The target is a DUF779 domain-containing protein.

Target sequence: MMVDKVTATEATLELIEFLKKKHGNELMFHQSGGCCDNSAANCYLSGELTIGPGDEYLGAIGGCPFYMSKSQYEYWKHTQLIIDVIDGHGGTFSLEGPEGKAFHTRSRVFTDEELAELSSAKN

Starting nanobody, numbered sequentially along the chain: QLQLVESGGGLVQAGGSLRLSCTASGSVFAMGWFRQGPGKEREFVAVIWLKGGTTYYVDSVKGRFTISRDNAKNTLYLQMNSLKSEDTAVYYCAALSRDRHPYKPYWGKGTRVTVSS

The two are predicted to dock like this:
């Protein structure tokens, strides 16, 4: 069984499709570097934010690559990120803001079984 | 290090206009204006994403404020018309750098706007 490091709710997938129609299909996500559970997942046009050696690729949501800084990922690597949508203005400069929505990162701790699967997949 | 330098604040009578400027020292892909009134939390005013030119305004300023940018000068503007006393605040320029981690906005030091009756 493949274990995803990041997933998205149906509401998130629907908002992603709307943003693709408005801005084009080349969107990306970067998790904010906040210290609190209410940190935002920021949505930008691909190519706007430089992705470099300090970034960790977690997977894709709605066909959009999802990144987080490696230093932050070391703190969060035992959790699955679950990207949801709430009402609000989004993260600062995130593309969903004009829609009165905010991508919102929820998380859960992986089970021991899931952690074992993730370790085996990395080898 | 990205630096943001605001200017254009001042004292103005209600109904008047001001134009704020903010010059960025480096490569950015989004910029915006935020404000903090006396005893209030900092609030979003207007943002612009440089690619595509998409803008977004808080409801209280729609139709009165216009955000714009001169890409050649790396300068953000906020044209503020029909000013009201509730617009009195320190106005902050904010931007996202293409190159910096963590991915948090850079902030200017602010420029004060006072709207008198």
């Amino acid at each position: 069984m493949m274990v995803d490091k990041v997933t998205a709710t149906e509401a998130t997938l629907e908002l992603i499709e709307f943003l693709k129609k408005k801005h084009g299909n080349e969107l990306m996500f970067h998790q904010s570097g906040g210290c609190c559970d209410n940190s935002a997942a920021n949505c930008y046009l691909s190519g706007e934010l430089t992705i470099g050696p300090g970034d960790e690729y977690l997977g894709a949501i709605g066909g959009c690559p999802f990144y987080m800084s490696k230093s932050q990922y070391e703190y969060w690597k035992h959790t699955q990120l679950i990207i949801d949508v709430i009402d609000g203005h989004g993260g600062t400069f995130s593309l969903e803001g004009p829609e009165g929505k905010a991508f919102h990162t929820r998380s859960r701790v992986f089970t021991d079984e899931e952690l074992a699967e993730l370790s085996s997949a990395k080898n | 290090q990205l630096q943001l330098v605001e200017s254009g604040g001042g004292l103005v009578q209600a109904g008047g206009s001001l134009r704020l400027s903010c010059t960025a020292s480096g490569s950015v892909f989004a910029m915006g204006w935020f404000r903090q009134g006396p005893g209030k939390e900092r609030e979003f005013v207007a943002v612009i994403w440089l690619k595509g030119g998409t803008t977004y305004y808080v409801d209280s300023v729609k139709g009165r404020f216009t955000i714009s940018r001169d890409n050649a000068k790396n300068t953000l503007y906020l044209q503020m018309n029909s000013l009201k006393s509730e617009d009195t605040a320190v106005y902050y320029c904010a931007a996202l750098s293409r190159d910096r981690h963590p991915y948090k906005p850079y902030w200017g030091k602010g420029t004060r706007v006072t709207v008198s009756s």

Every structure here is computed, and every binding outcome is inferred from those models rather than measured.

## Candidate 1: position 95

Changing the binder's alanine 95 to aspartate is expected to hurt binding severely. Ala95 only grazes the target's Phe93, and with aspartate the complex cannot be modelled reliably. A likely reason is that a larger, charged group is hard to accommodate so near this hydrophobic contact.

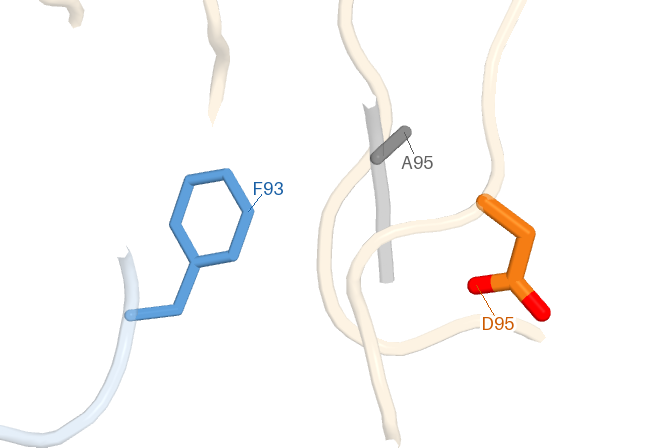
Alanine 95 to aspartate beside target Phe93, with the old side chain in gray, the new one in orange and the target's residues in blue. In every panel, a dashed line is a polar contact in that particular model; the text follows the consensus of the predictions, so the two can differ.

## Candidate 2: position 31

Methionine 31 to glutamate in the binder is expected to make little difference. Both side chains make only slight contact with target Phe93, which suggests that the interface depends little on either. The starting design remains the current lead.

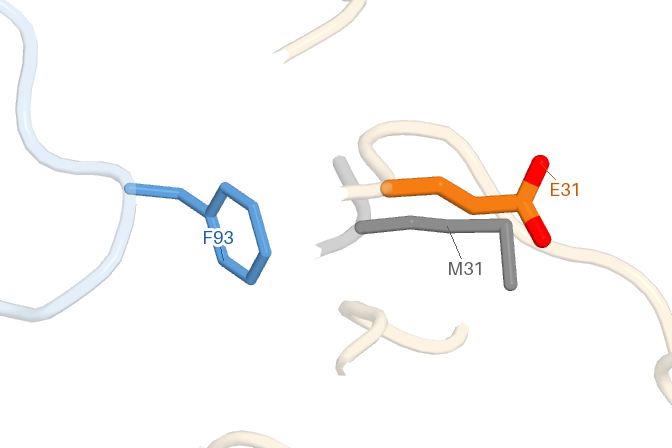
Methionine 31 to glutamate, shown with target Phe93.

## Candidate 3: position 94

This candidate changes the binder's alanine 94 to tryptophan, which is expected to hurt a great deal. The alanine's methyl group rests against target Phe93, whereas the tryptophan variant has no dependable bound arrangement. The indole probably takes up room that the target's ring needs.

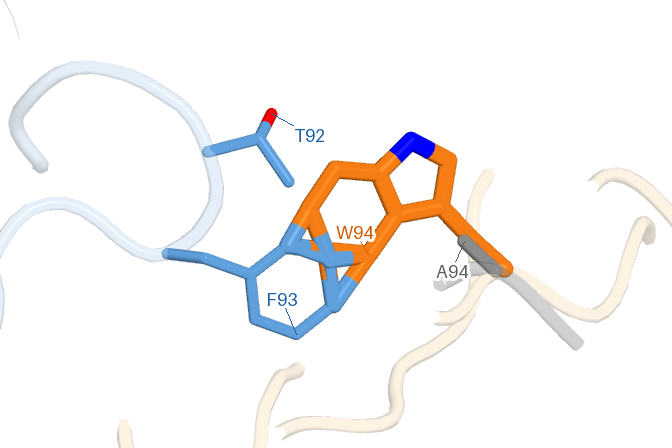
Alanine 94 to tryptophan, with target Thr92 and Phe93.

## Candidate 4: position 99

Predicted binding holds steady when the binder's aspartate 99 goes to glycine, and the edit is not kept. Asp99 brushes target Thr50, while glycine makes no consistent contact. The neighbouring binder residue Arg98 also loses its hydrogen bond to the backbone of target Glu48, so that bond appears dispensable.

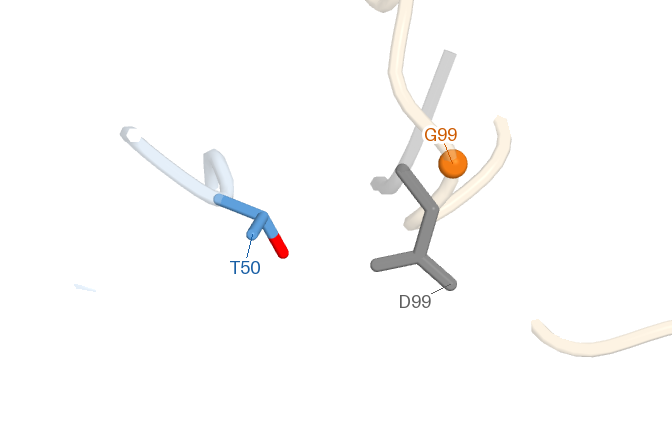
Aspartate 99 to glycine, near target Thr50.

## Candidate 5: position 104

Lysine 104 to phenylalanine is expected to hurt the binder badly. Lys104 has no persistent contact with the target, yet the variant cannot be placed with confidence. The contacts do not explain this, although an effect on the shape of the binder's loop is possible.

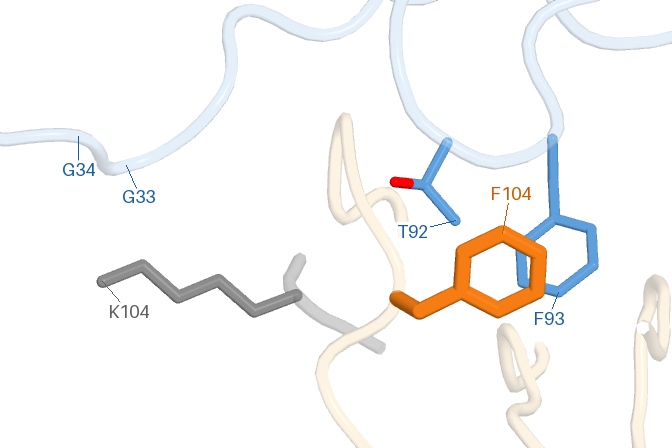
Lysine 104 to phenylalanine, with the variant laid onto the earlier design's pose beside target Gly33, Gly34, Thr92 and Phe93.

## Candidate 6: position 96

Taking the binder's leucine 96 to phenylalanine is expected to hurt greatly. Leu96 lies against two aromatic target residues, Tyr44 and Phe93, and no reliable complex emerges after the edit. Both side chains are hydrophobic, so shape is the likely problem: a broad, flat ring may not fit where a branched chain does.

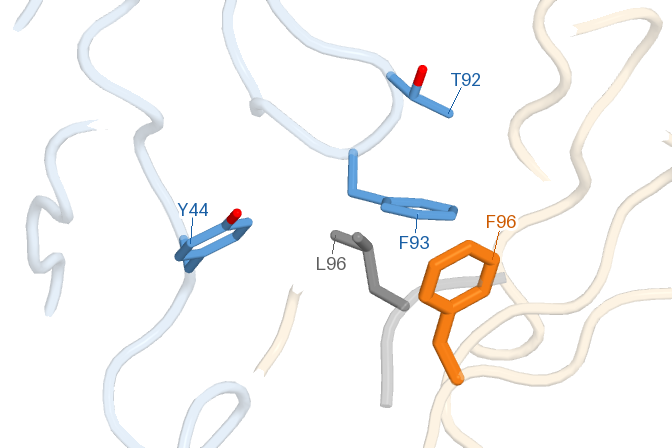
Leucine 96 to phenylalanine, with target Tyr44, Thr92 and Phe93.

## Candidate 7: position 32

Here the binder's glycine 32 goes to tyrosine, an edit expected to hurt severely. Gly32 sits just within reach of target Phe93, and the tyrosine variant finds no convincing way to dock. The absence of a side chain may be what leaves space for the target's ring.

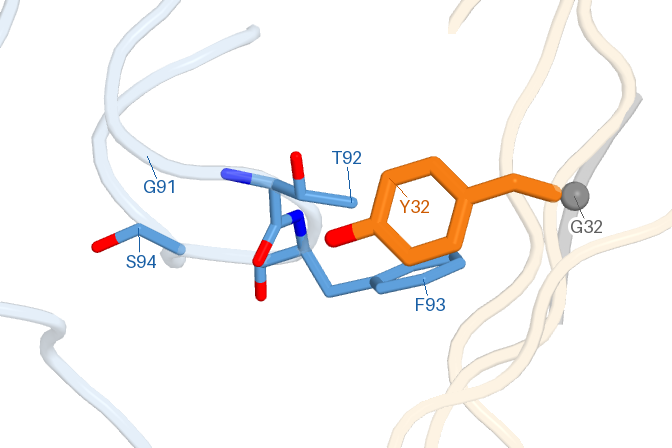
Glycine 32 to tyrosine, with the variant laid onto the earlier design's pose beside target Gly91, Thr92, Phe93 and Ser94.

## Candidate 8: position 30

Alanine 30 to arginine in the binder is expected to hurt. Ala30 is another small residue pressed against target Phe93, and with arginine the binder's placement becomes uncertain. A long, charged side chain seems a poor substitute for a methyl group in this nonpolar contact.

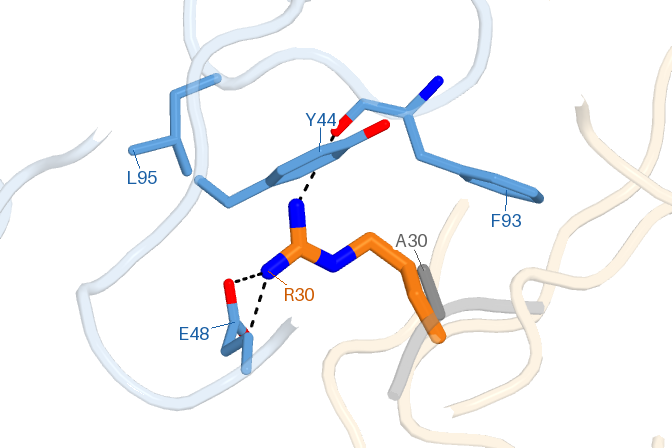
Alanine 30 to arginine, with target Tyr44, Glu48, Phe93 and Leu95.

## Candidate 9: position 49

Changing the binder's tryptophan 49 to isoleucine is expected to hurt binding. Trp49 hydrogen-bonds to the backbone of target Phe93 and lies against that residue and the target's Leu95 and Pro98. The isoleucine variant yields no trustworthy pose, plausibly because it lacks both the indole's broad surface and its hydrogen-bond donor.

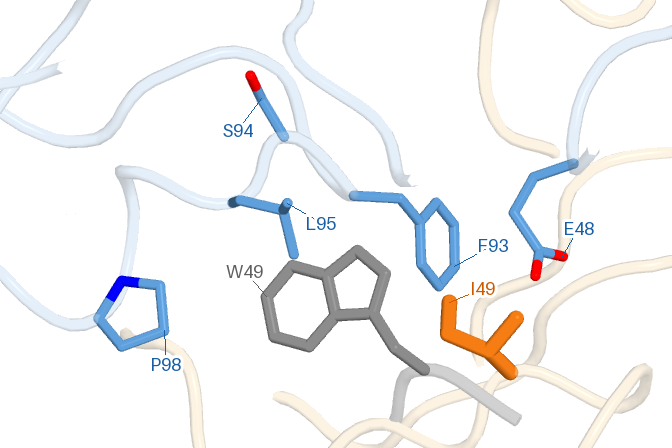
Tryptophan 49 to isoleucine, with target Glu48, Phe93, Ser94, Leu95 and Pro98.

## Candidate 10: position 51

Lysine 51 to tyrosine is expected neither to help nor to hurt the binder. Lys51 rests on target Leu45 and Glu48, while tyrosine only skims target Gly47 and Glu48.

Elsewhere, binder Phe44 meets target Phe93, binder Tyr56 meets target His23, and binder Thr54 hydrogen-bonds to target Glu48. In exchange, binder Phe29 leaves target Tyr44 and Glu48, and binder Arg98 loses its bond to the Glu48 backbone. These changes seem to cancel, and the starting design is still the current lead.

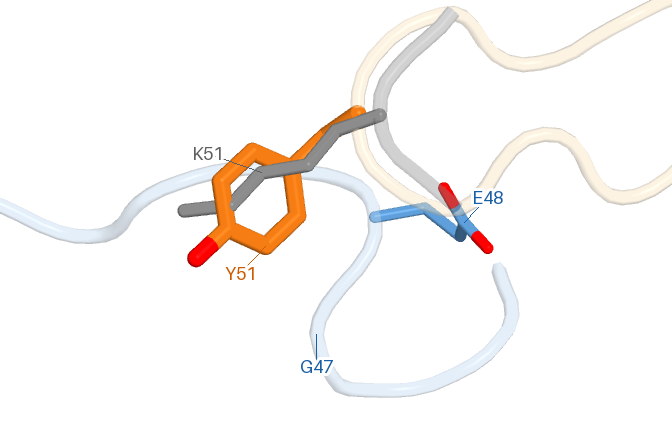
Lysine 51 to tyrosine, with the old binder laid onto the new pose beside target Gly47 and Glu48.

## Candidate 11: position 105

Proline 105 to threonine in the binder is expected to help, and this candidate becomes the current lead. Proline contacts target Thr92, whereas threonine reaches both Thr92 and Phe93.

Other contacts rearrange. Binder Trp49 gains target Tyr44 and gives up target Leu95, the backbone of binder Gly52 hydrogen-bonds to target Glu48, and binder Arg98 forms a salt bridge with target Asp55. Binder Phe29 comes away from target Tyr44 and Glu48. Removing proline's backbone constraint may let the binder settle more favorably, so the benefit need not come from the local contact alone.

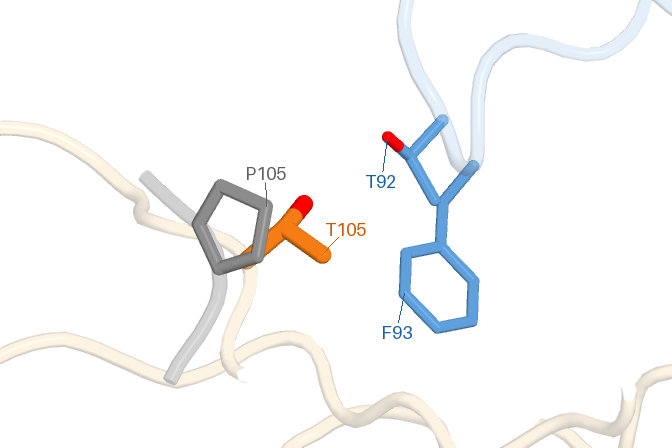
Proline 105 to threonine, beside target Thr92 and Phe93.

## Candidate 12: position 56

No real change is expected from taking the binder's tyrosine 56 to histidine, so tyrosine stays. In the current lead it lies against target His23, while the smaller ring only grazes target His23, Leu45 and Leu95. Target Asp55 trades its salt bridge with binder Arg98 for a hydrogen bond with binder His101, which may compensate. Binder Tyr103 also loses contact with target His30.

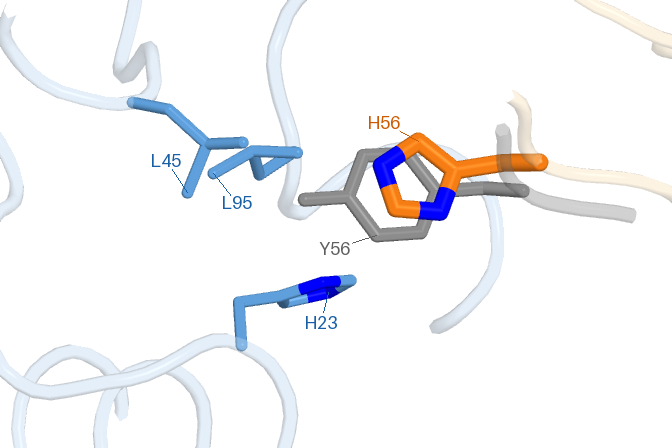
Tyrosine 56 to histidine, with target His23, Leu45 and Leu95.

## Candidate 13: position 49

Tryptophan 49 to isoleucine, now made in the binder carrying Thr105, is expected to hurt. In the current lead, Trp49 spans target Tyr44, Leu45, Glu48 and Leu49. Isoleucine keeps only Glu48, and the binder shifts on the target.

Binder Ala94 loses target Phe93, binder Leu96 loses target Tyr44, and binder Gly52 loses its bond to target Glu48. New contacts from binder Phe29, Phe44 and Lys51 to target Tyr44, Gly97 and Thr50, respectively, apparently fail to make up the difference.

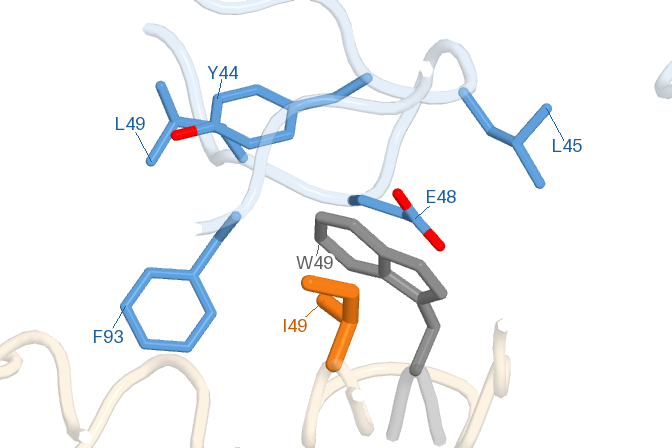
Tryptophan 49 to isoleucine, with target Tyr44, Leu45, Glu48, Leu49 and Phe93.

## Candidate 14: position 49

Changing the binder's tryptophan 49 to methionine is also expected to hurt. Methionine retains target Tyr44 and Glu48 but misses Leu45 and Leu49. Target Glu48 gains a hydrogen bond from binder Tyr56 and loses the one from binder Gly52. Taken with the isoleucine results, this suggests that the site needs the indole's breadth as well as its hydrophobicity.

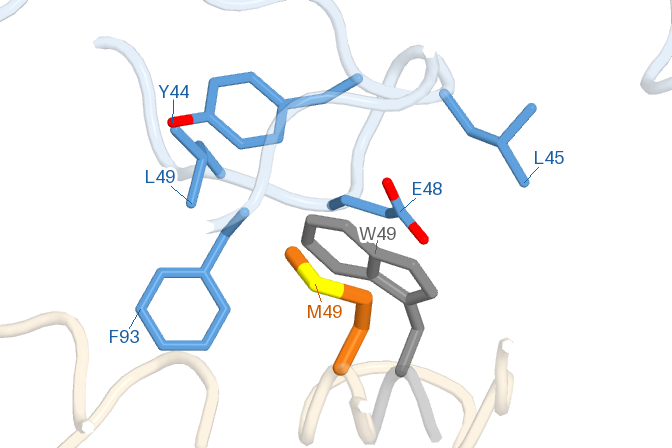
Tryptophan 49 to methionine, with target Tyr44, Leu45, Glu48, Leu49 and Phe93.

## Candidate 15: position 32

Glycine 32 to arginine is expected to hurt the binder greatly. Glycine's faint contact with target Phe93 gives way to a complex that cannot be modelled confidently. Arginine and tyrosine differ in chemistry but fare alike here, pointing to bulk, or the loss of glycine's backbone freedom, as the likely cause.

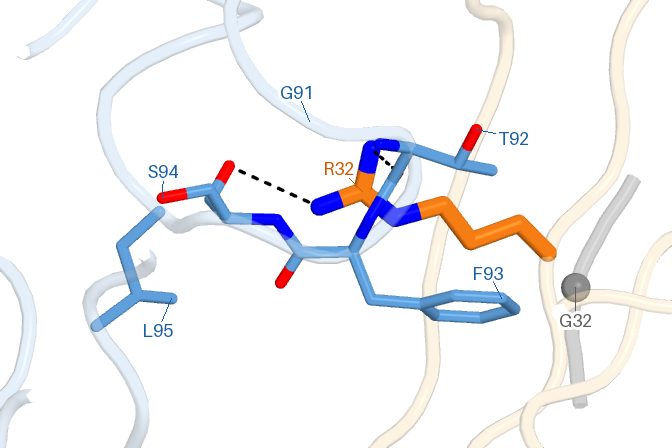
Glycine 32 to arginine, beside the target stretch from Gly91 to Leu95.

## Candidate 16: position 102

Taking the binder's proline 102 to threonine is expected to help, and the edit joins Thr105 in the current lead. Threonine keeps proline's contact with target Gly33 and adds a hydrogen bond to its backbone. A loop glycine leaves its main chain accessible, which probably suits a small polar partner. Binder Tyr56 also gains a hydrogen bond to target His23.

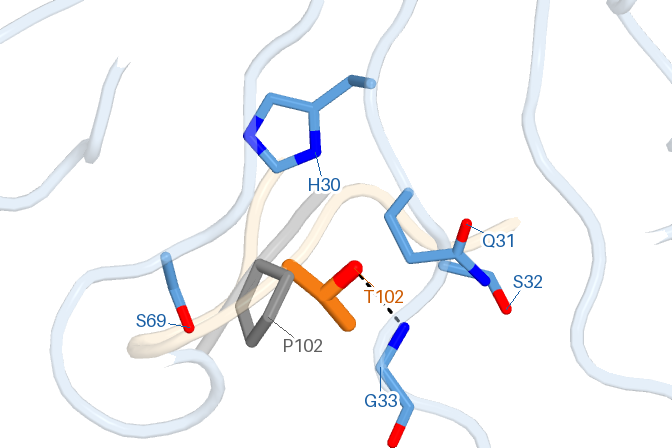
Proline 102 to threonine, with target His30, Gln31, Ser32, Gly33 and Ser69.

## Candidate 17: position 29

Phenylalanine 29 to leucine in the binder is expected to help, and it is carried forward with both threonines. Phe29 sits against target Leu49, which leucine hardly reaches, so the benefit probably arises elsewhere.

Binder Thr54 now hydrogen-bonds to target Glu48 through both backbone and side chain, and binder Trp49 settles onto target Leu49 while leaving Leu45. Hydrogen bonds are lost between the binder's Lys51 backbone and target Glu48, and between binder Tyr56 and target His23. The smaller side chain may allow its neighbours a better fit.

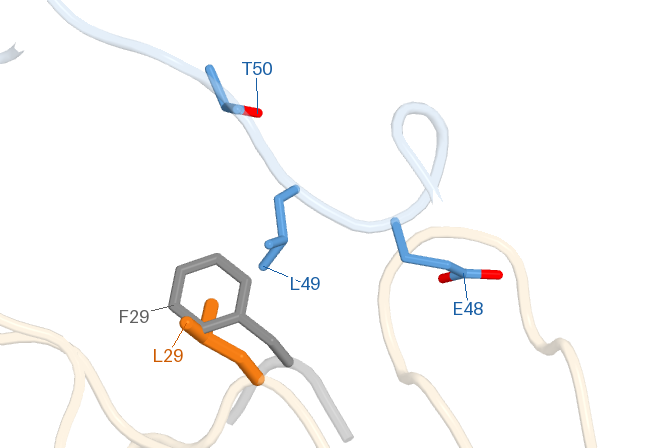
Phenylalanine 29 to leucine, with target Glu48, Leu49 and Thr50.

## Candidate 18: position 101

Changing the binder's histidine 101 to glycine is expected to leave binding about the same, and histidine is retained. The His101 backbone hydrogen-bonds to target Ser69, while glycine makes only glancing contact with target His30, Asp55 and Ser69. Neither that bond nor the imidazole appears essential.

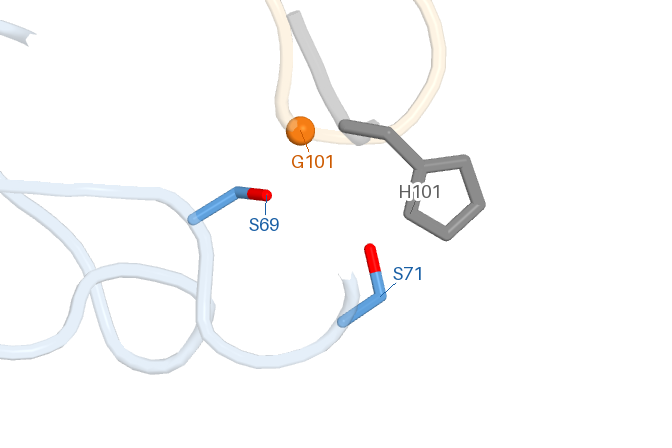
Histidine 101 to glycine, beside target Ser69 and Ser71.

## What this target wants from a binder

The best design overall is candidate 17, which combines proline 105 to threonine, proline 102 to threonine and phenylalanine 29 to leucine. Together these edits are expected to help greatly relative to the start, and the interface is predicted with confidence.

Final sequence: QLQLVESGGGLVQAGGSLRLSCTASGSVLAMGWFRQGPGKEREFVAVIWLKGGTTYYVDSVKGRFTISRDNAKNTLYLQMNSLKSEDTAVYYCAALSRDRHTYKTYWGKGTRVTVSS

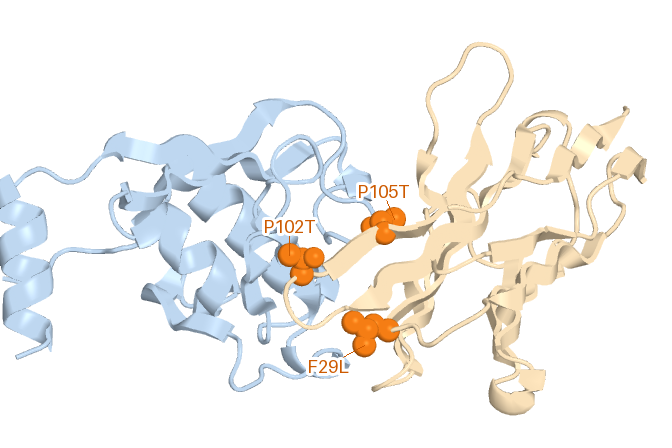
The whole final complex, with the target in pale blue, the binder in pale orange and the side chains that differ from the start as orange spheres.

Above all, the predictions favor a close fit around the target's Thr92 and Phe93. Binder Ala30, Val47, Trp49, Ala94, Leu96 and Thr105 surround Phe93, while binder Phe34, Thr105 and Trp107 meet Thr92. The models prefer to keep binder positions 30, 32, 94 and 95 small and uncharged, and they prefer leucine to phenylalanine at 96.

Along the target stretch from Tyr44 to Thr50, the predictions favor a broad tryptophan at binder position 49 and leucine over phenylalanine at 29. Polar groups complete this patch, with binder Gly52 and Thr54 bonding to target Glu48, and binder Lys51 to target Thr50. Threonine is favored over proline at binder positions 102 and 105, where it reaches the target's Gly33 backbone and Phe93, respectively. In the same binder loop, Arg98 pairs with target Asp55, and Tyr103 rests on target His30 and Leu49.

Binder positions 31, 51, 56, 99 and 101 each tolerate the one substitution tried, without a predicted gain. The models argue against adding bulk or charge at the small residues around target Phe93, against replacing binder Trp49 with a smaller hydrophobic residue, and against phenylalanine at binder position 104, even though the lysine there makes no steady contact with the target.